User: The target is a TraK domain-containing protein from unclassified Pseudomonas.

Target sequence: MVQRLPNIGNVIAYPKVRYSGPEYDIYRYSLQGTSKTDIDLDEGTFYSEGVRAVSFFPTATLRAGMTTDVFIVSDKSATRN

Starting antibody Fv: VH: EVQLQQSGPVLVKPGASVKISCKASGYIITVYGMHWVRQSNGKSLEWIGRIDPGSGRASYKHNFKDKASLTVDKSSSTAYMELHSLTSEDSAVYYCARGNLRYWGQGTTLTVSS VL: QAVVTQESALTTSPGETVTLTCRSSTGAVATGYNVNWVQEKPDHLFTGLIAGTSNRYPGVPARFSGSLIGDKAALTITGAQTEDEAIYFCALNYDGHFVFGGGTKLTVL

In silico complex, binder last:
């Protein structure tokens, strides 16, 4: 089941991989653009409590026919302070 | 630390062209789109256009299509806006802003006066 | 083209809650728009506060929140501080371009 992220202008998020570590998890989502024009991604859209870092590869620009990945570094829920 | 450093103020006569620069630091310029916005009379903001630095693709508000030309030099991490056929109505402060409008340049004051 | 309307000025006091609104001439803001809020401090210091209508950027104080109230977007400052004295712009994104409101001058006395 595909989990949608908050509305950020025609983006569909597909979970790809969870990399589990002792203190952090890293979530990798594939982001699919659906708009006719370029839209801007930013890290702020993907932040929530417990998220330490967000990065995009190769780009934070999307439109229909494009995909990019977002990497979200998060605390483990049970270990948050 | 993300910074957008714009070129200094410009005073030109009507009919001239000017090129405003926006140097990005603290991130890789090809990752995020760059918007250009102007502020007239110290109040209203008007979106001019956007460039995707990776592809060089630019889009413009309709009334700026013949006024503005957006480019990027990846090697210097600098975005540029060239403004053509200037009139006194183009006098404003011009800003670059990174993709999501989170980070802005300090502004470039353009004065067009005879 | 849509016209985006904001209050021209509001006055509040330290500790008070104040709400700034953002209205579109083309109808309810909830339909078809993502809303950004941007703060302008003296001299021309612009910073984004909120994207996606309610998503606060890292480092923005928790007293700032974005929401929809009726057919408008809203920026609420819960417990305003003197340093919040600034001009606040909303920006609506539709089909890849922004339309800005006229800005609200917030005075904190």
């Amino acid at each position: 089941m595909v989990q949608r992220l908050p509305n950020i202008g025609n983006v569909i998020a597909y979970p790809k991989v969870r990399y589990s570590g002792p203190e952090y998890d890293i979530y990798r989502y594939s982001l699919q653009g659906t708009s006719k024009t370029d839209i801007d991604l930013d890290e702020g859209t993907f932040y929530s409590e417990g998220v330490r870092a967000v990065s995009f590869f190769p780009t934070a620009t999307l439109r229909a026919g494009m995909t990019t990945d977002v990497f979200i570094v998060s605390d483990k829920s049970a270990t948050r302070n | 630390e993300v910074q957008l450093q714009q070129s200094g103020p410009v005073l030109v006569k009507p009919g001239a062209s000017v090129k405003i620069s926006c140097k990005a630091s603290g991130y890789i310029i090809t990752v995020y789109g760059m918007h250009w916005v102007r502020q007239s009379n110290g109040k209203s903001l008007e979106w001019i256009g956007r460039i995707d630095p990776g592809s060089g693709r630019a889009s413009y508000k309709h009334n700026f299509k013949d006024k503005a030309s957006l480019t990027v030099d990846k090697s210097s991490s600098t975005a540029y806006m060239e403004l053509h056929s200037l009139t006194s109505e183009d006098s404003a402060v011009y800003y670059c802003a990174r993709g999501n409008l989170r980070y802005w340049g300090q502004g470039t004051t353009l004065t067009v006066s005879s | 083209q849509a016209v985006v309307t904001q209050e021209s000025a509001l006055t509040t006091s330290p500790g008070e809650t104040v709400t700034l609104t953002c209205r579109s001439s083309t109808g309810a803001v909830a339909t078809g728009y993502n809303v950004n809020w941007v703060q302008e401090k003296p001299d021309h210091l612009f910073t984004g506060l909120i994207a996606g209508t309610s998503n606060r950027y890292p480092g923005v104080p928790a007293r700032f929140s974005g929401s929809l109230i009726g057919d408008k977007a809203a920026l609420t400052i819960t417990g305003a501080q003197t340093e919040d004295e600034a001009i606040y712009f909303c920006a609506l994104n539709y089909d890849g371009h922004f339309v800005f409101g006229g800005g609200t001058k917030l005075t904190v006395l």

Advisor: All structures and binding changes here come from computational predictions, not measurements.

User: Numbering each chain sequentially, with H: for heavy, L: for light and target residues unprefixed, is the H:Y32I, H:R50K, L:G96S variant a stronger binder?

Advisor: No, it's predicted to be far weaker. Originally, H:Y32 contacts E43, F56 and A60, while H:R50 forms salt bridges with D38 and D40. The variant can't be placed reliably, so its contacts are unknown.

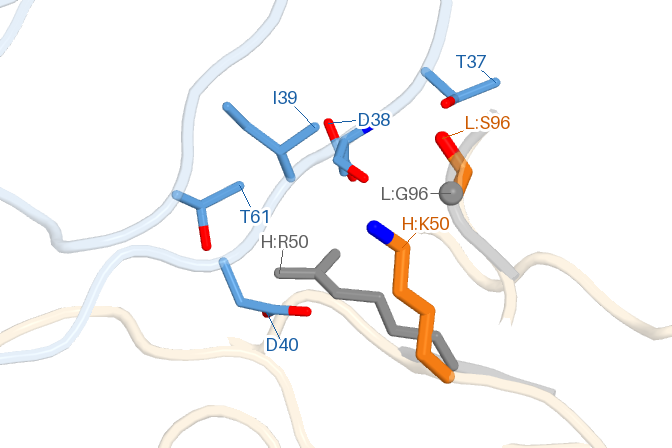
H:R50K and L:G96S overlaid on the earlier pose near D38 and D40, with old side chains gray, new ones orange and target residues blue. The close-ups each come from a single predicted structure, whose polar contacts are dashed; the text counts only contacts that most of the models share.

User: Does H:Y32R with H:G33R weaken binding?

Advisor: Yes, sharply, in the model, leaving no dependable pose. Two long arginines may fit poorly where an aromatic ring and a tiny glycine sit.

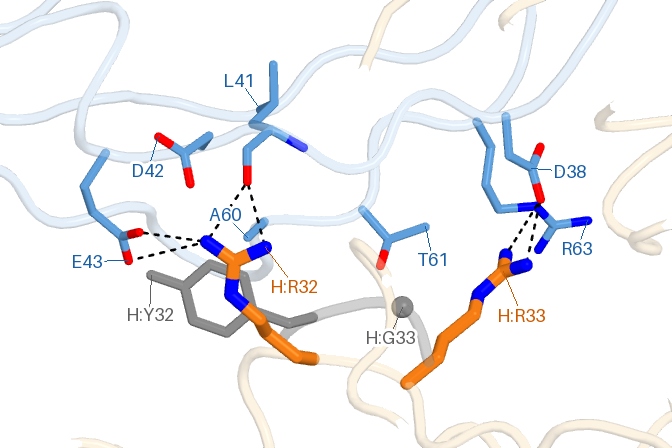
H:Y32R and H:G33R near E43, A60 and T61.

User: Can H:V31L, H:D52S and H:R98F be regarded as beneficial?

Advisor: No, they're predicted to be very detrimental. Placement is uncertain, but phenylalanine cannot reproduce H:R98's salt bridge to E43, and packing against T59 and T61 may suffer too.

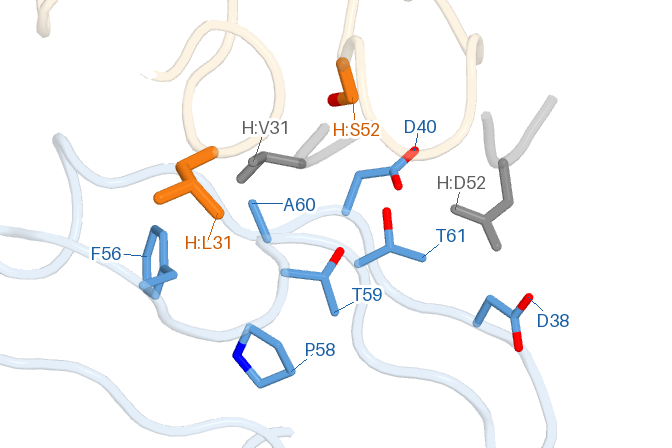
H:V31L and H:D52S near T59, A60 and T61.

User: Is the H:R50I, L:N55L variant a stronger binder?

Advisor: No, it's modelled as much weaker, with no trustworthy pose. L:N55 only grazes G44 and T45, so losing H:R50's charge beside D38 and D40 seems the likelier cause.

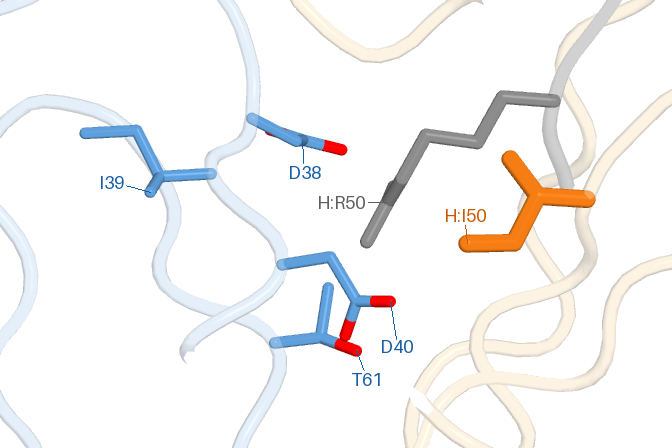
H:R50I near D38, D40 and T61.

User: Do H:R50S, H:R57K and H:G99P weaken binding?

Advisor: Yes, predicted binding drops steeply, and the geometry is unresolved. Both arginines pairing with D38 are replaced, and proline may restrict the loop beside D40.

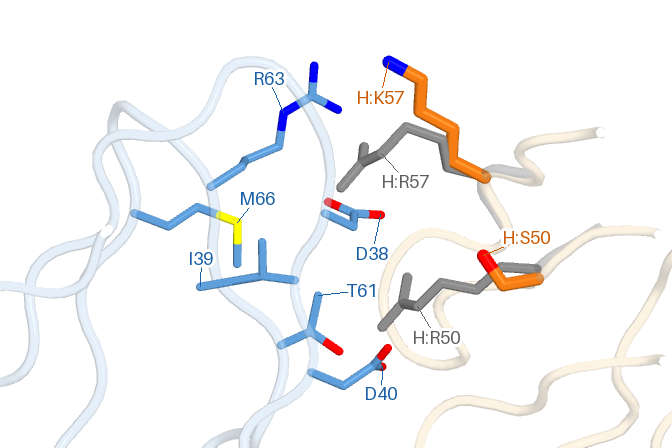
H:R50S and H:R57K overlaid on the earlier pose near D38, D40 and R63.

User: Can H:R102G with L:G96S be regarded as beneficial?

Advisor: Yes, the pair is predicted to help and becomes the current lead. Where glycine merely brushes the target, L:S96 packs against D40 and hydrogen-bonds to its backbone. H:102 makes little contact either way, but glycine may let its loop settle: H:N100 gains a backbone hydrogen bond to D42. H:Y32 also gains packing against D42, while losing its hydrogen bond to E43.

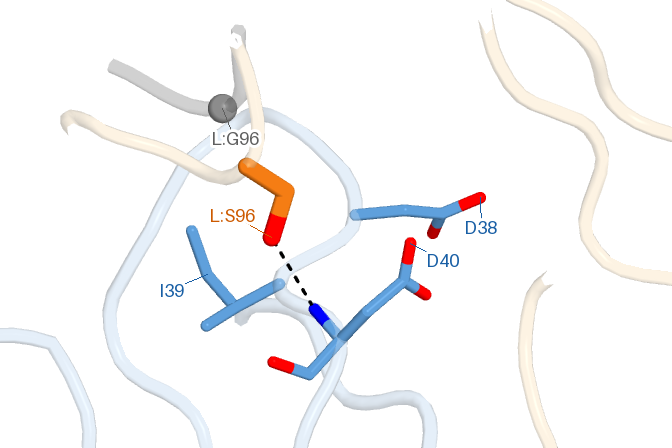
L:G96S near D38, I39 and D40, with the old binder overlaid on the new pose.

User: Does adding H:R98Y, L:D95F and L:S96G make a stronger binder?

Advisor: No, a far weaker one is predicted, without a reliable pose. The swaps remove side chains that form a salt bridge to E43 and hydrogen bonds to N10 and D40. Their separate costs are unclear.

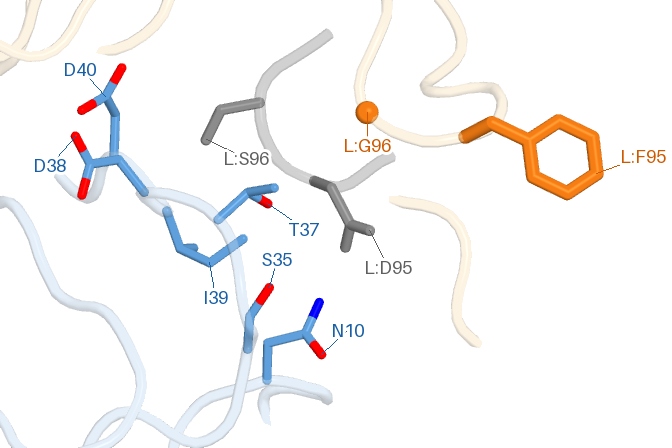
L:D95F and L:S96G overlaid on the earlier pose near N10, I39 and D40.

User: Do H:N100L, L:P58L and L:S96G weaken binding?

Advisor: No, they strengthen predicted binding, and this becomes the current lead. H:L100 gives up asparagine's hydrogen bonds to D40 and T45, but adds packing against L41 and keeps its D42 contacts. Leucine plausibly suits that nonpolar neighbor.

L:L58 retains proline's contact with Y47, though not E43, and L:Y57 now reaches Y47 too. L:S96's hydrogen bond disappears, so it is dispensable in this combination.

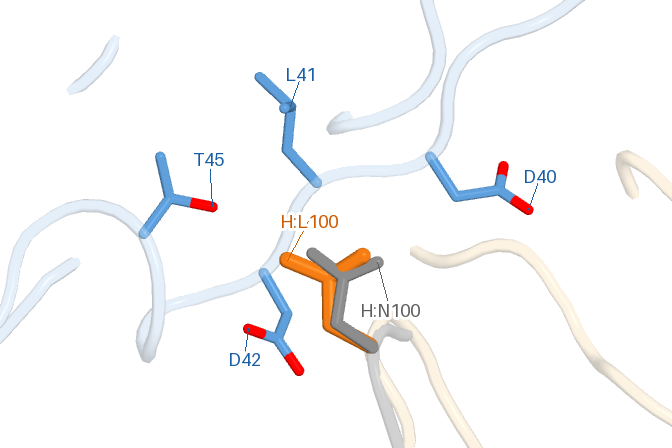
H:N100L near D40, L41, D42 and T45.

User: Can H:D52L, H:R57E and H:L100N be regarded as beneficial?

Advisor: No, the model finds them highly detrimental. H:E57 pairs with R63 in place of arginine's bridge to D38, H:L52 rests against T61 and R63, and H:N100 lacks the L41 contact. The pose shifts and H:H35 loses its hydrogen bond to D40, suggesting that engaging R63 cannot repay a looser hold on the aspartates.

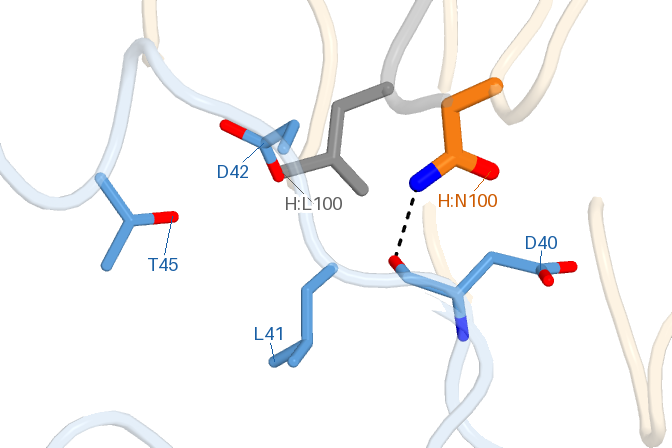
H:L100N near D40, L41 and D42.

User: Is the H:Y32N, H:L101I, L:R56N variant a stronger binder?

Advisor: No, it's computed to be much weaker, and it docks differently. H:N32 hydrogen-bonds to E43 and V54, L:N56's backbone bonds to R52, and H:I101 has no stable contact. These new bonds apparently don't replace tyrosine's broad packing across D42, F56 and A60.

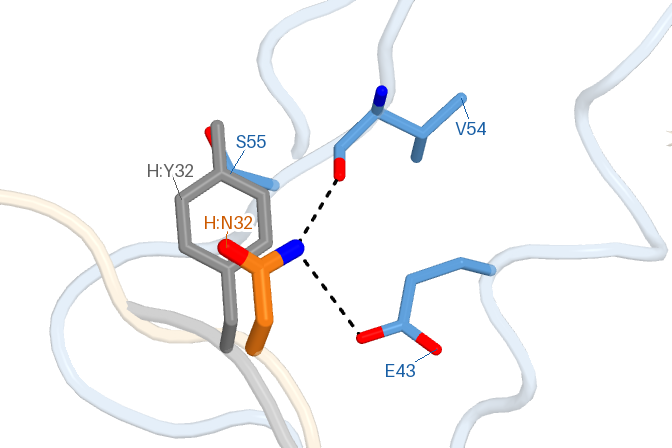
H:Y32N near E43, V54 and S55, with the old binder overlaid on the new pose.

User: Does H:L100E with L:Y57K weaken binding?

Advisor: Yes, it's predicted to. H:E100 loses the L41 contact and puts negative charge near D40, probably repelling it. L:K57 forms a salt bridge with D42, but sacrifices the ring's packing across D42, E43, G44 and Y47.

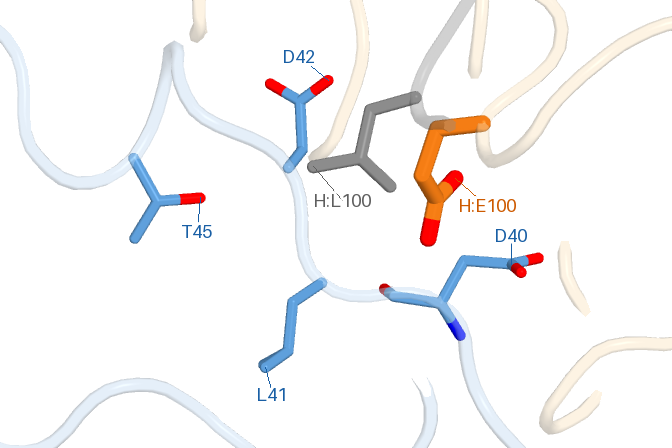
H:L100E near D40, L41 and D42.

User: Can H:V31I, H:D52N and L:D95N be regarded as beneficial?

Advisor: No, they're expected to hurt badly. Neutralizing H:D52 beside D38 looks attractive, but the other swaps may disturb H:V31's fit against T59 and L:D95's hydrogen bonds to S35 and T37. Without a credible pose, the loss remains unexplained.

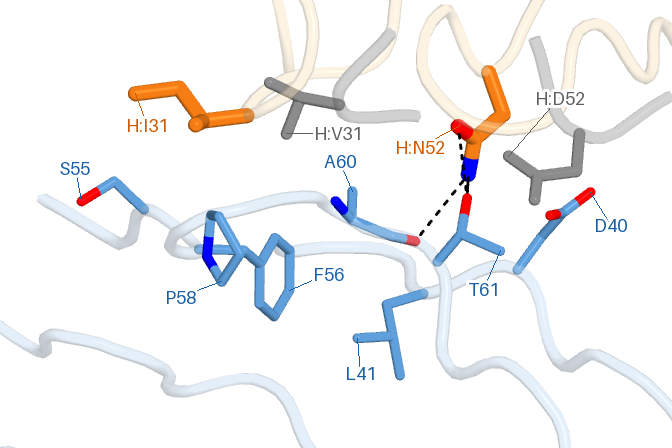
H:V31I and H:D52N near F56, A60 and T61.

User: Is the H:H35I, L:Y57P, L:L58Y variant a stronger binder?

Advisor: No, it's predicted to be far weaker, in a shifted pose. Isoleucine cannot keep histidine's hydrogen bond to D40, and L:P57 only skims D42. L:Y58 contacts D42 and G44 instead of Y47, apparently too little compensation.

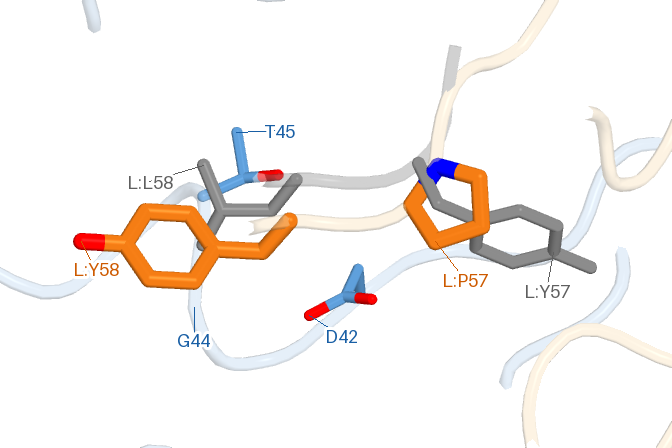
L:Y57P and L:L58Y near D42 and G44, with the old binder overlaid on the new pose.

User: Do H:D52N, L:Y57R and L:L58P weaken binding?

Advisor: Yes, greatly, by prediction, with no settled pose. Earlier leads tolerate L:P58, so suspicion falls more on losing the L:Y57 ring or altering H:D52 beside T61.

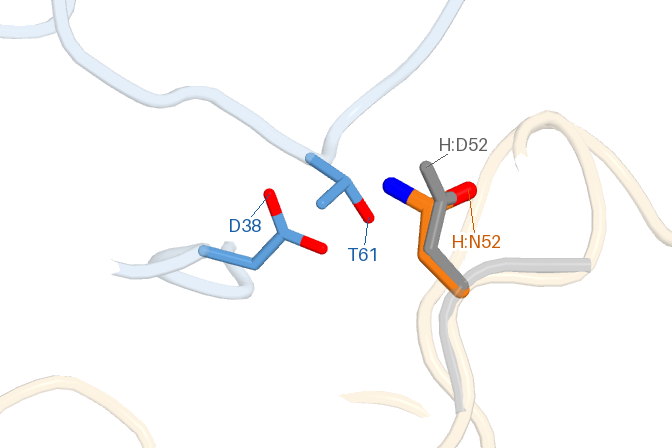
H:D52N overlaid on the earlier pose near D38 and T61.

User: Can H:G33K, H:L101F and L:D95I be regarded as beneficial?

Advisor: No, they're modelled as strongly detrimental. H:K33 gains a salt bridge to D40, but the pose moves and H:H35 loses its bond there, perhaps because lysine needs more room than glycine. Neither H:F101 nor L:I95 holds a contact, so L:D95's hydrogen bonds go unreplaced.

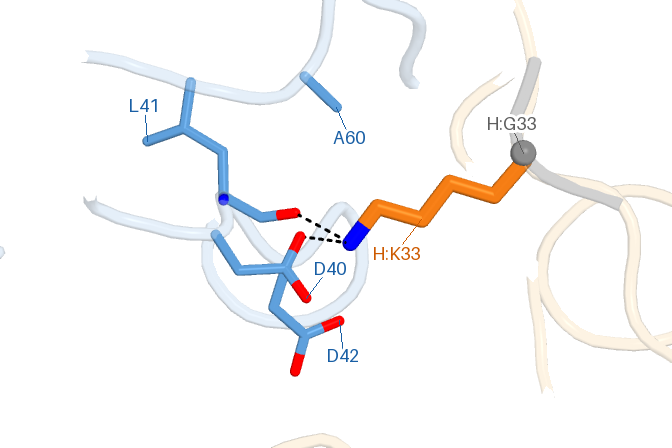
H:G33K near D40, L41 and A60, with the old binder overlaid on the new pose.

User: Is the H:D52W, H:Y103F, L:Y33F variant a stronger binder?

Advisor: No, predicted binding is much weaker. H:W52 packs against D38, D40 and T61, but H:R50 loses its bridge to D38, possibly through crowding. The other two positions make little or no contact, before or after.

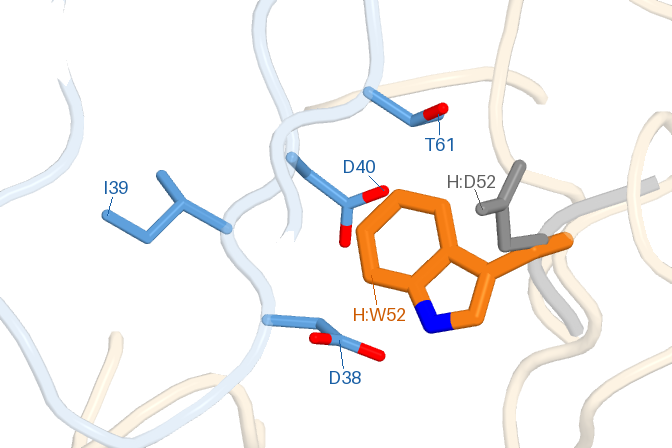
H:D52W near D38, D40 and T61.

User: Which design comes out best, and what does this target want?

Advisor: The current lead, carrying H:N100L, H:R102G and L:P58L, is predicted to bind far better than the start, with moderate confidence in its interface.

Final design: VH: EVQLQQSGPVLVKPGASVKISCKASGYIITVYGMHWVRQSNGKSLEWIGRIDPGSGRASYKHNFKDKASLTVDKSSSTAYMELHSLTSEDSAVYYCARGLLGYWGQGTTLTVSS VL: QAVVTQESALTTSPGETVTLTCRSSTGAVATGYNVNWVQEKPDHLFTGLIAGTSNRYLGVPARFSGSLIGDKAALTITGAQTEDEAIYFCALNYDGHFVFGGGTKLTVL

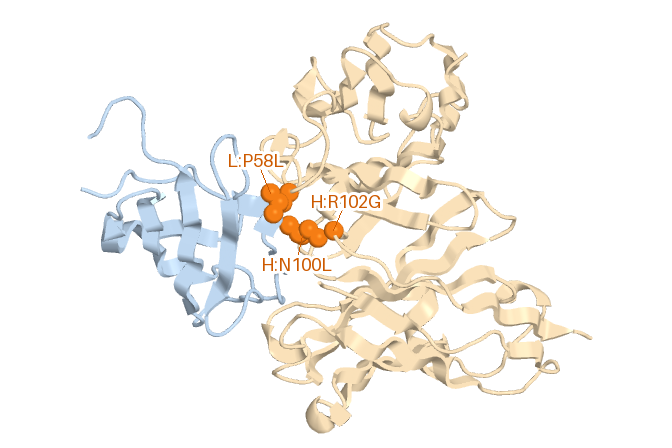
The final complex, with the target pale blue, the binder pale orange and side chains differing from the start as orange spheres.

Since the swaps come in groups, individual preferences are inferences. The predictions favor arginines facing the acidic patch: H:R50 at D38 and D40, H:R57 at D38, and H:R98 at E43. Hydrogen bonds support them, from H:H35 to D40, L:D95 to S35 and T37, and H:V31's backbone to T59 and A60.

For packing, they favor tyrosines at H:32, against D42, F56 and A60, and L:57, against D42 through G44 and Y47. Leucines suit H:100, beside L41, and L:58, beside Y47, together with glycine at H:102.

They disfavor replacing those arginines or tyrosines, adding bulk at H:33, or putting an acid at H:100. Every variant replacing H:D52 also fares poorly, despite that residue's like charge beside D38. A new salt bridge seems a poor trade when it costs the existing contacts.